# Reshaping a minibinder against a Pseudomonadota cation-binding protein

The starting design is a 76-residue minibinder that lays two helices across a largely helical face of its target, a cation-binding protein from Pseudomonadota.

Target: MTFVRQIPRMLQDEHRATIAVLERLESILARAKPNSPPPSSNELNSALGDLSTAIEGEIGSHFAFEEQELFSRLRETGDHMIAELLTAEHEIILSLGRDVASLARQAKNAGFSEDSWRLFYPQGYELIERMVAHIQKEEMALLPIVDELLDEEQDEMLAMEYAGQR

Starting design: MEGYEGSRIFRRRRERYRRALEIAVRVAREYLRSIGSDDRREFYSILFVLFTLVDENFPDFDDDGELEEYLDAALE

Predicted starting complex, target first:
């Protein structure tokens, strides 16, 4: 989808980056069994590190920006349902993501045990499922609203601020 | 190992879900046309209600026609 404003394009790019992280997680899970932890390796540890970094940094920042700058504006126009739905999904995803990231960091340091893998495997698949669904709803509904909601000055101001966050 | 089959199953499930959301979009548009509205705020309010219904019932629908009928009925 092509947008006039910069903000929905930047969010779409972040969605693509998030999907790439989730595809790496899926690759780890799909090559293993629910009760059989994969052996440690440098490749696995690198993927776990990238996963935990993305979950705790980039995804959290993406959700925070949406809630602070975009959902607040949706509420001001009188449509609270969209903002409430997406905020509730953010809360569930972040809570699950923190658990997955914690397990990933522990495994990067000490490998997966049978117990930690039994927690990581189903929660990893749940994170993928919830996050992909959330991204699809945002792209189908939220980003078009944002493209209409922001005027040119607001869009430029937010884009500069967002890029300044690095 | 042999992650290809597992990965294909996940991709198929994601594609089915995407189609379910696309059906919800179509239903919302057709509903607004049927009542003579082009209000985009009303469209998105209806759309998120339908997205909630898809989420509550996915993956119970294997037939796009069944899902479409269900969502149409929910708006009546």
């Amino acid at each position: 989808m092509t947008f006039v404003r910069q903000i929905p394009r930047m969010l779409q790019d972040e969605h693509r980056a998030t999907i790439a992280v989730l595809e790496r997680l899926e690759s780890i899970l799909a090559r293993a069994k629910p009760n059989s932890p994969p052996p440690s390796s440098n490749e696995l540890n690198s993927a776990l590190g990238d996963l935990s970094t993305a979950i705790e940094g980039e995804i959290g920042s993406h959700f925070a920006f949406e809630e602070q700058e975009l959902f607040s504006r949706l509420r001001e126009t009188g449509d609270h349902m969209i903002a409430e739905l997406l905020t509730a999904e953010h809360e569930i995803i972040l809570s699950l993501g923190r658990d997955v990231a914690s397990l990933a960091r522990q495994a990067k340091n000490a490998g997966f045990s049978e117990d930690s893998w039994r927690l990581f495997y189903p929660q990893g698949y749940e994170l993928i499922e919830r996050m992909v669904a959330h991204i699809q709803k945002e792209e189908m509904a939220l980003l078009p609203i944002v493209d209409e909601l922001l005027d040119e000055e607001q869009d430029e101001m937010l884009a500069m601020e967002y890029a300044g966050q690095r | 190992m042999e992650g290809y089959e597992g990965s294909r199953i996940f991709r198929r499930r994601r594609e089915r879900y995407r189609r379910a959301l696309e059906i919800a979009v179509r239903v919302a548009r057709e509903y607004l046309r049927s009542i003579g509205s082009d209000d985009r705020r009303e469209f998105y309010s209806i759309l998120f209600v339908l997205f909630t219904l898809v989420d509550e019932n996915f993956p119970d629908f294997d037939d796009d026609g069944e899902l479409e009928e269900y969502l149409d009925a929910a708006l009546e």

From the binder's first helix, F10, Y17 and L21 rest on target residues including Y125, A133 and M140, while R13 and R14 pair with target E129 and E26. From its second helix, Y44 and F48 cover a nonpolar patch formed by target I82, L85, L86, A141 and I145.

All structures and outcomes here are model predictions, untested by experiment. Each round mutates the template, meaning the best design so far, and is judged against it.

## Round 1: R13M/R40A

With R13M/R40A, predicted binding comes out weaker than for the template, which stays. Binder M13 still touches target E129 but cannot form arginine's salt bridge, and A40 gives up the bridge to target E148. Losing these charge pairs plausibly explains the drop.

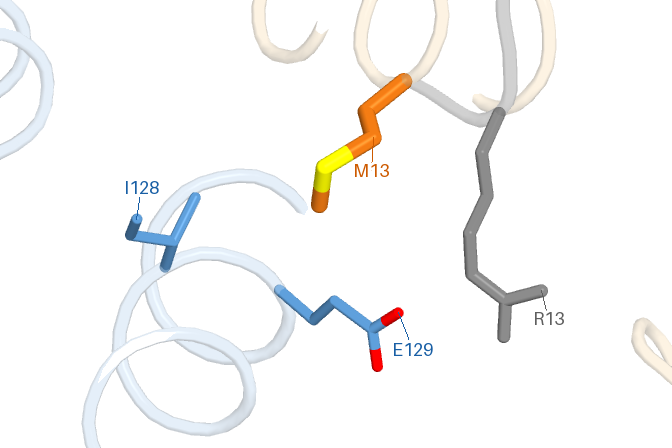
R13M beside target I128 and E129, with the old side chain gray, the new one orange and target residues blue. The close-ups each come from a single predicted structure, whose polar contacts are dashed; the text goes by what most predictions agree on, which may be fewer bonds.

## Round 2: M1N/L21N

Once M1N/L21N is in the sequence, expected affinity is lower, and the pair is dropped. Binder position 1 has no lasting contact either way. L21 lies against target Q136, K137 and M140, whereas the polar N21 reaches only M140, suggesting a loss of useful nonpolar coverage.

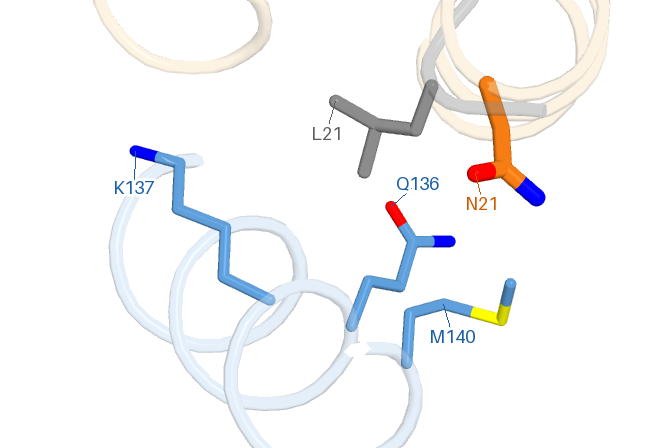
L21N with target Q136, K137 and M140.

## Round 3: L21F/F51M

Carrying L21F/F51M, the modelled complex appears less stable than the template's, so neither mutation is kept. Binder F21 retains only target M140, M51 retains only target K137, and the binder shifts. Both replacements are hydrophobic, so shape probably matters here too.

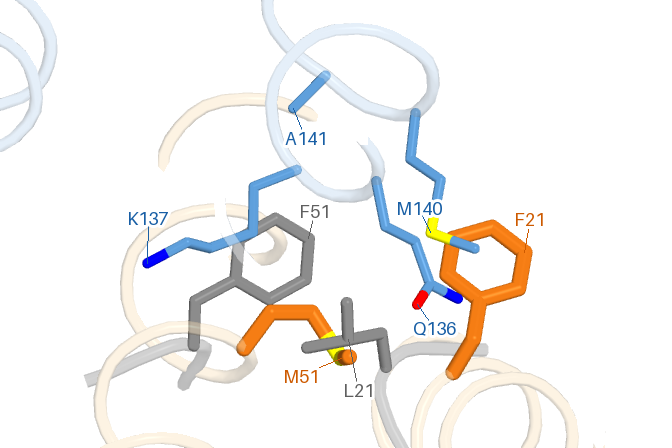
L21F/F51M with target Q136, K137, M140 and A141.

## Round 4: R18F/R40S

With R18F/R40S, the binder is predicted to hold the target more firmly and becomes the template. In the first helix, F18 trades arginine's contact with target M140 for V132 and Q136, a surface that may suit an uncharged ring. In the second, S40 replaces the salt bridge to target E148 with a hydrogen bond. Binder Y44 also gains target P144, although R13 loses its bridge. Neither mutation can be credited alone.

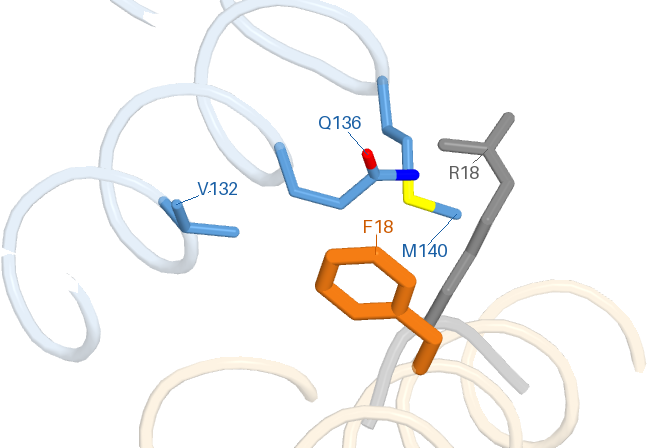
R18F with target V132, Q136 and M140.

## Round 5: S40Y/Y44W

S40Y/Y44W likely makes a far poorer binder than the template and is set aside. Binder Y40 lies against target I145 and E148 without serine's hydrogen bond. W44 picks up target I82 and L142 but leaves P144, and binder F51 loses target M140. The added bulk may disturb the seating of the second helix.

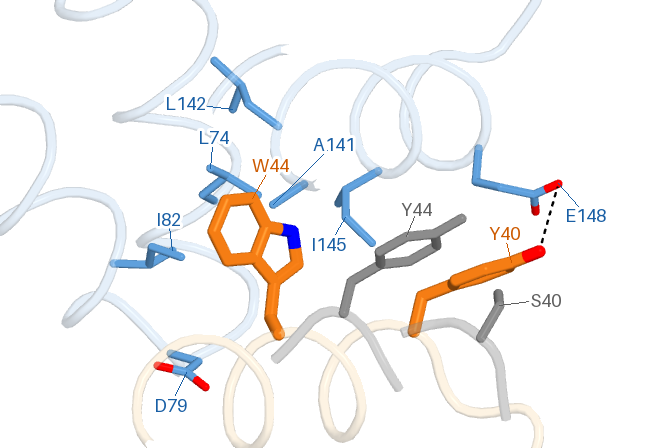
S40Y/Y44W with target residues including I82, L142, I145 and E148.

## Round 6: Y17H/F18Y

Benchmarked against the template, Y17H/F18Y ranks far lower for predicted binding and is discarded. Binder H17 keeps target A133 and adds a hydrogen bond to Q136, while Y18 exchanges target V132 for M140. Burying more polar rings may be costly, but the contacts do not explain so large a drop.

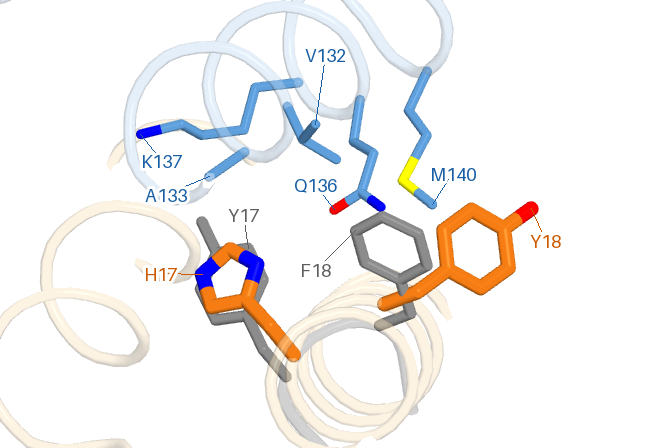
Y17H/F18Y with target V132, A133, Q136, K137 and M140.

## Round 7: R14Y/S40Q

With R14Y/S40Q, computed binding comes out weaker, so the template stands. Binder Y14 replaces salt bridges to target E26 and E129 with packing on I128, E129 and V132, and Q40 only grazes target E148. The binder moves, and its F10 leaves target Y125 and E129, perhaps displaced by the new ring a helical turn away.

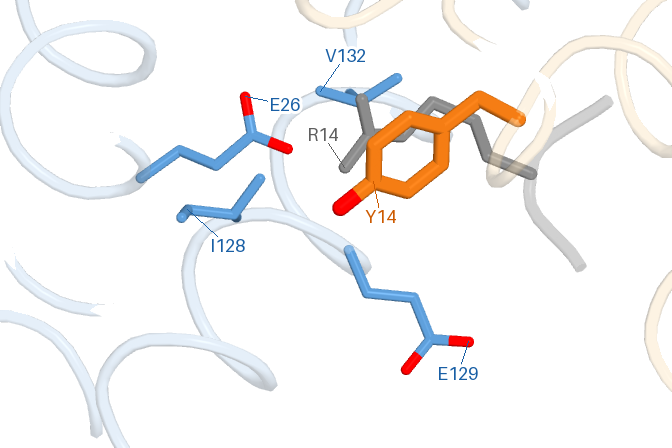
R14Y with target E26, I128, E129 and V132.

## Round 8: S40R/Y44N

Once S40R/Y44N is in the sequence, predicted affinity is much lower, and the template is unchanged. The binder shifts, and its restored R40 hardly reaches target E148. N44 hydrogen-bonds to D79 in a target loop but abandons A141 and P144. That polar contact seems a poor substitute for a ring covering nonpolar surface.

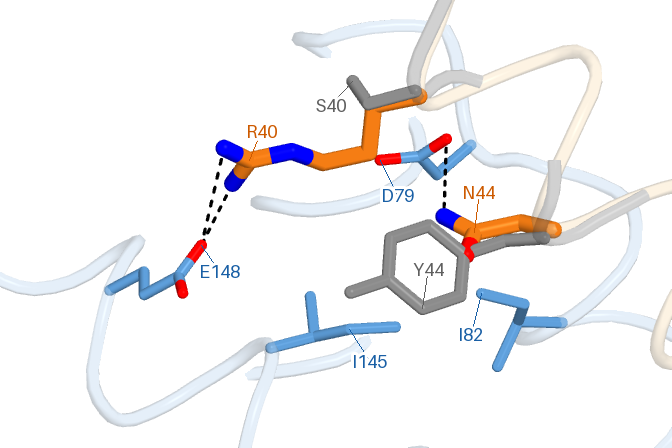
S40R/Y44N with target D79, I82, I145 and E148, the old binder overlaid on the new pose.

## Round 9: Y4H/R14L

Carrying Y4H/R14L, the modelled complex appears more stable, making this the new template. Binder loop residue 4, previously just brushing target A30, forms a backbone-to-backbone hydrogen bond with it. L14 gives up arginine's salt bridges and rests against target E129. Binder S7 gains a hydrogen bond to target E26, and F10 adds target E26 and I128. Leucine may leave F10 room that tyrosine did not, though both changes were made together.

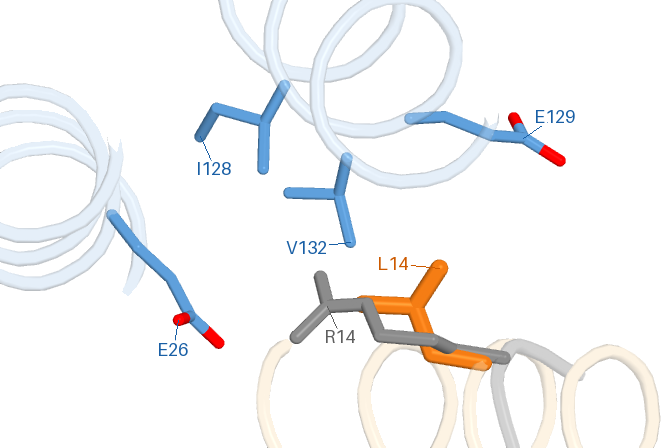
R14L with target E26, I128, E129 and V132.

## Round 10: M1S/F51L

With M1S/F51L, the binder is expected to hold the target more firmly, and both mutations carry forward. Binder S1 only skims target A30, and H4's backbone bond disappears. L51 keeps phenylalanine's partners, target K137 and M140, while binder R41, L47 and F48 gain target I145, M140 and M81, respectively. A compact, branched side chain may let the second helix settle closer.

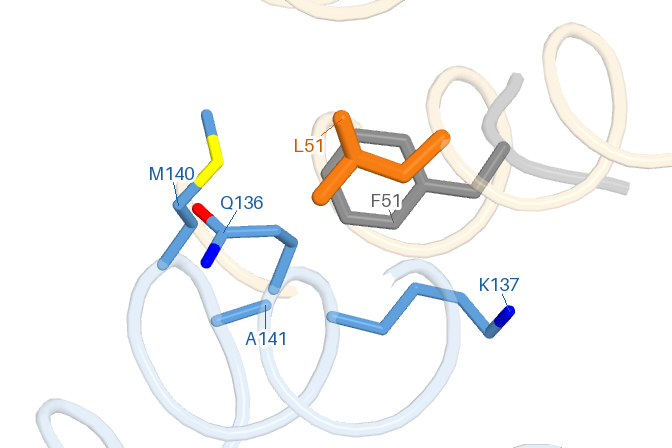
F51L with target Q136, K137, M140 and A141.

## Round 11: R13V/F48I

R13V/F48I likely gives a much poorer binder and is not retained. Binder F48 spans target M81, I82, L85, L86, K137 and A141, but I48 reaches only I82 and A141, probably underfilling the patch. Binder V13 also forfeits the salt bridge to target E129, which the template has regained.

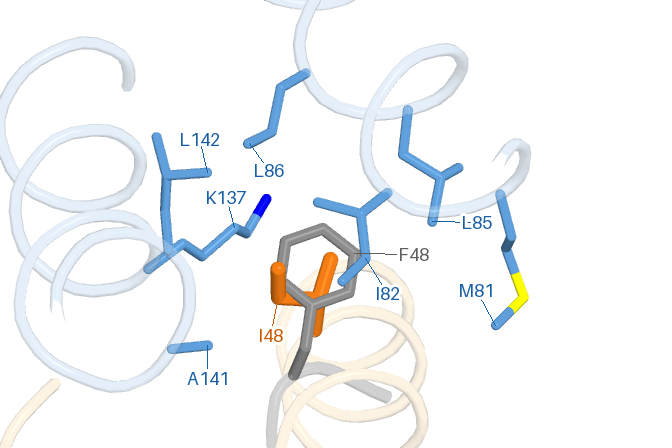
F48I with target residues including M81, I82, L85, L86 and A141.

## Round 12: S1Q/F10H

Benchmarked against the template, S1Q/F10H ranks lower for predicted binding and goes no further. Binder Q1 makes no lasting contact. H10 keeps target Y125 and hydrogen-bonds to E129, but loses phenylalanine's packing with E26 and I128. This site seems to prefer the larger, nonpolar ring.

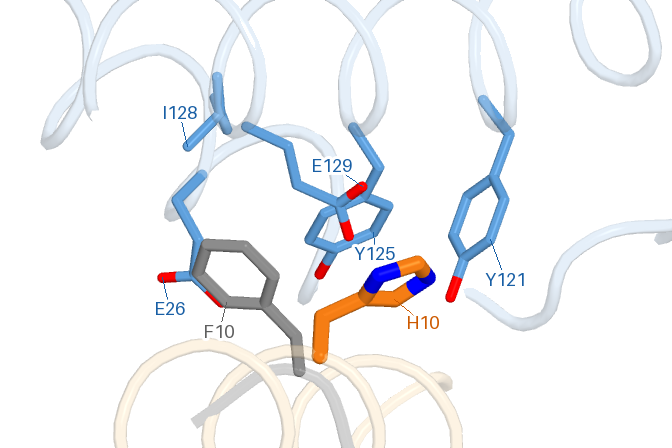
F10H with target E26, Y121, Y125, I128 and E129.

## Round 13: R11K/L51K

With R11K/L51K, predicted binding comes out far weaker, leaving the template in place. Binder K11 keeps the positive charge but loses the salt bridge to target E26. K51 still touches target K137 and M140 and adds a hydrogen bond to Q136, yet placing one lysine against another is probably unfavorable.

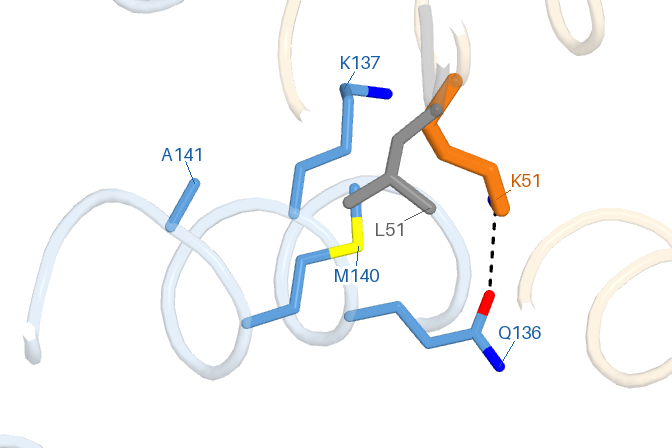
L51K with target Q136, K137, M140 and A141.

## Round 14: S1A/V25L

Once S1A/V25L is in the sequence, expected affinity is much lower, and the pair is dropped. Binder A1 loses serine's glancing contact with target A30. L25 reaches target M140, which valine only grazed, while binder F48 loses target M81. Crowding is possible, but these small changes leave the large drop unexplained.

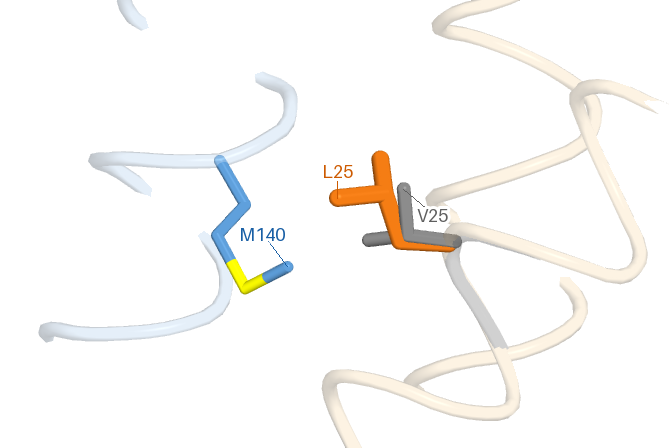
V25L with target M140.

## Round 15: S1R/R13L

Carrying S1R/R13L, the modelled complex appears far less stable, so the template stays. Binder R1 finds no steady partner, and L13 swaps the salt bridge to target E129 for packing on E129 and V132. The binder shifts, separating its F10, R11 and F18 from target Y125, E26 and Q136, respectively. Arginine at 13 may help position the first helix, though it was never changed alone.

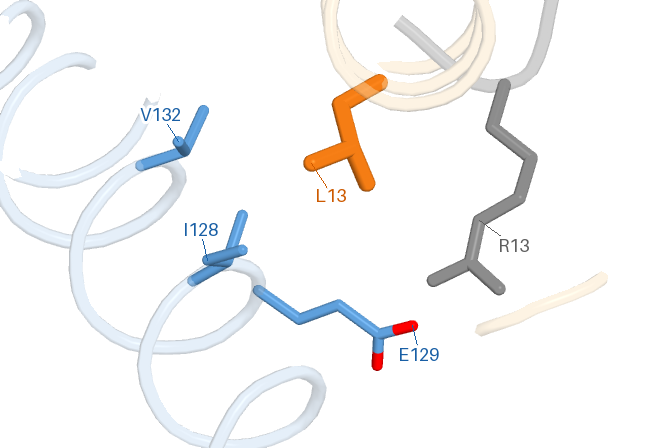
R13L with target I128, E129 and V132, the old binder overlaid on the new pose.

## The resulting design

The best design comes from round 10 and carries M1S/Y4H/R14L/R18F/R40S/F51L. Its predicted binding is far better than the starting design's, and its interface is modelled with confidence.

Final design: SEGHEGSRIFRRRLERYFRALEIAVRVAREYLRSIGSDDSREFYSILFVLLTLVDENFPDFDDDGELEEYLDAALE

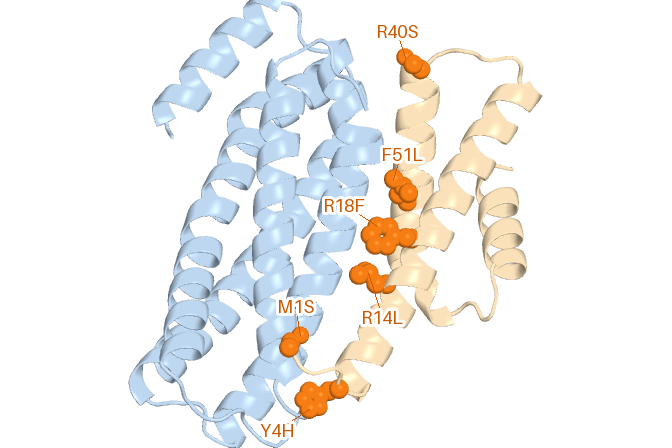
The final complex, with the target pale blue, the binder pale orange and side chains that differ from the start as orange spheres.

## What this target wants

The predictions favor a hydrophobic center with polar contacts around it, although paired mutations make each preference an inference. On the binder's second helix, F48 covers the target patch around I82, L85 and L86, Y44 covers A141, P144 and I145, and leucine suits position 51 beside K137 and M140. On the first, the favored residues are F10 against target Y125 and I128, Y17 against A133, and F18 and L21 against Q136, with leucine at 14.

At the edges, the predictions favor binder arginines at 11 and 13 for target E26 and E129, and a small hydrogen-bonding serine at 40 for target E148. Binder R41 and D55 also pair with target D79 and K137, but go unmutated here.

The models argue against polar replacements in the packed center, lysine beside target K137, a smaller residue at binder position 48, and extra bulk at binder positions 21, 25 and 44. A new hydrogen bond seems a poor trade when it costs established nonpolar packing.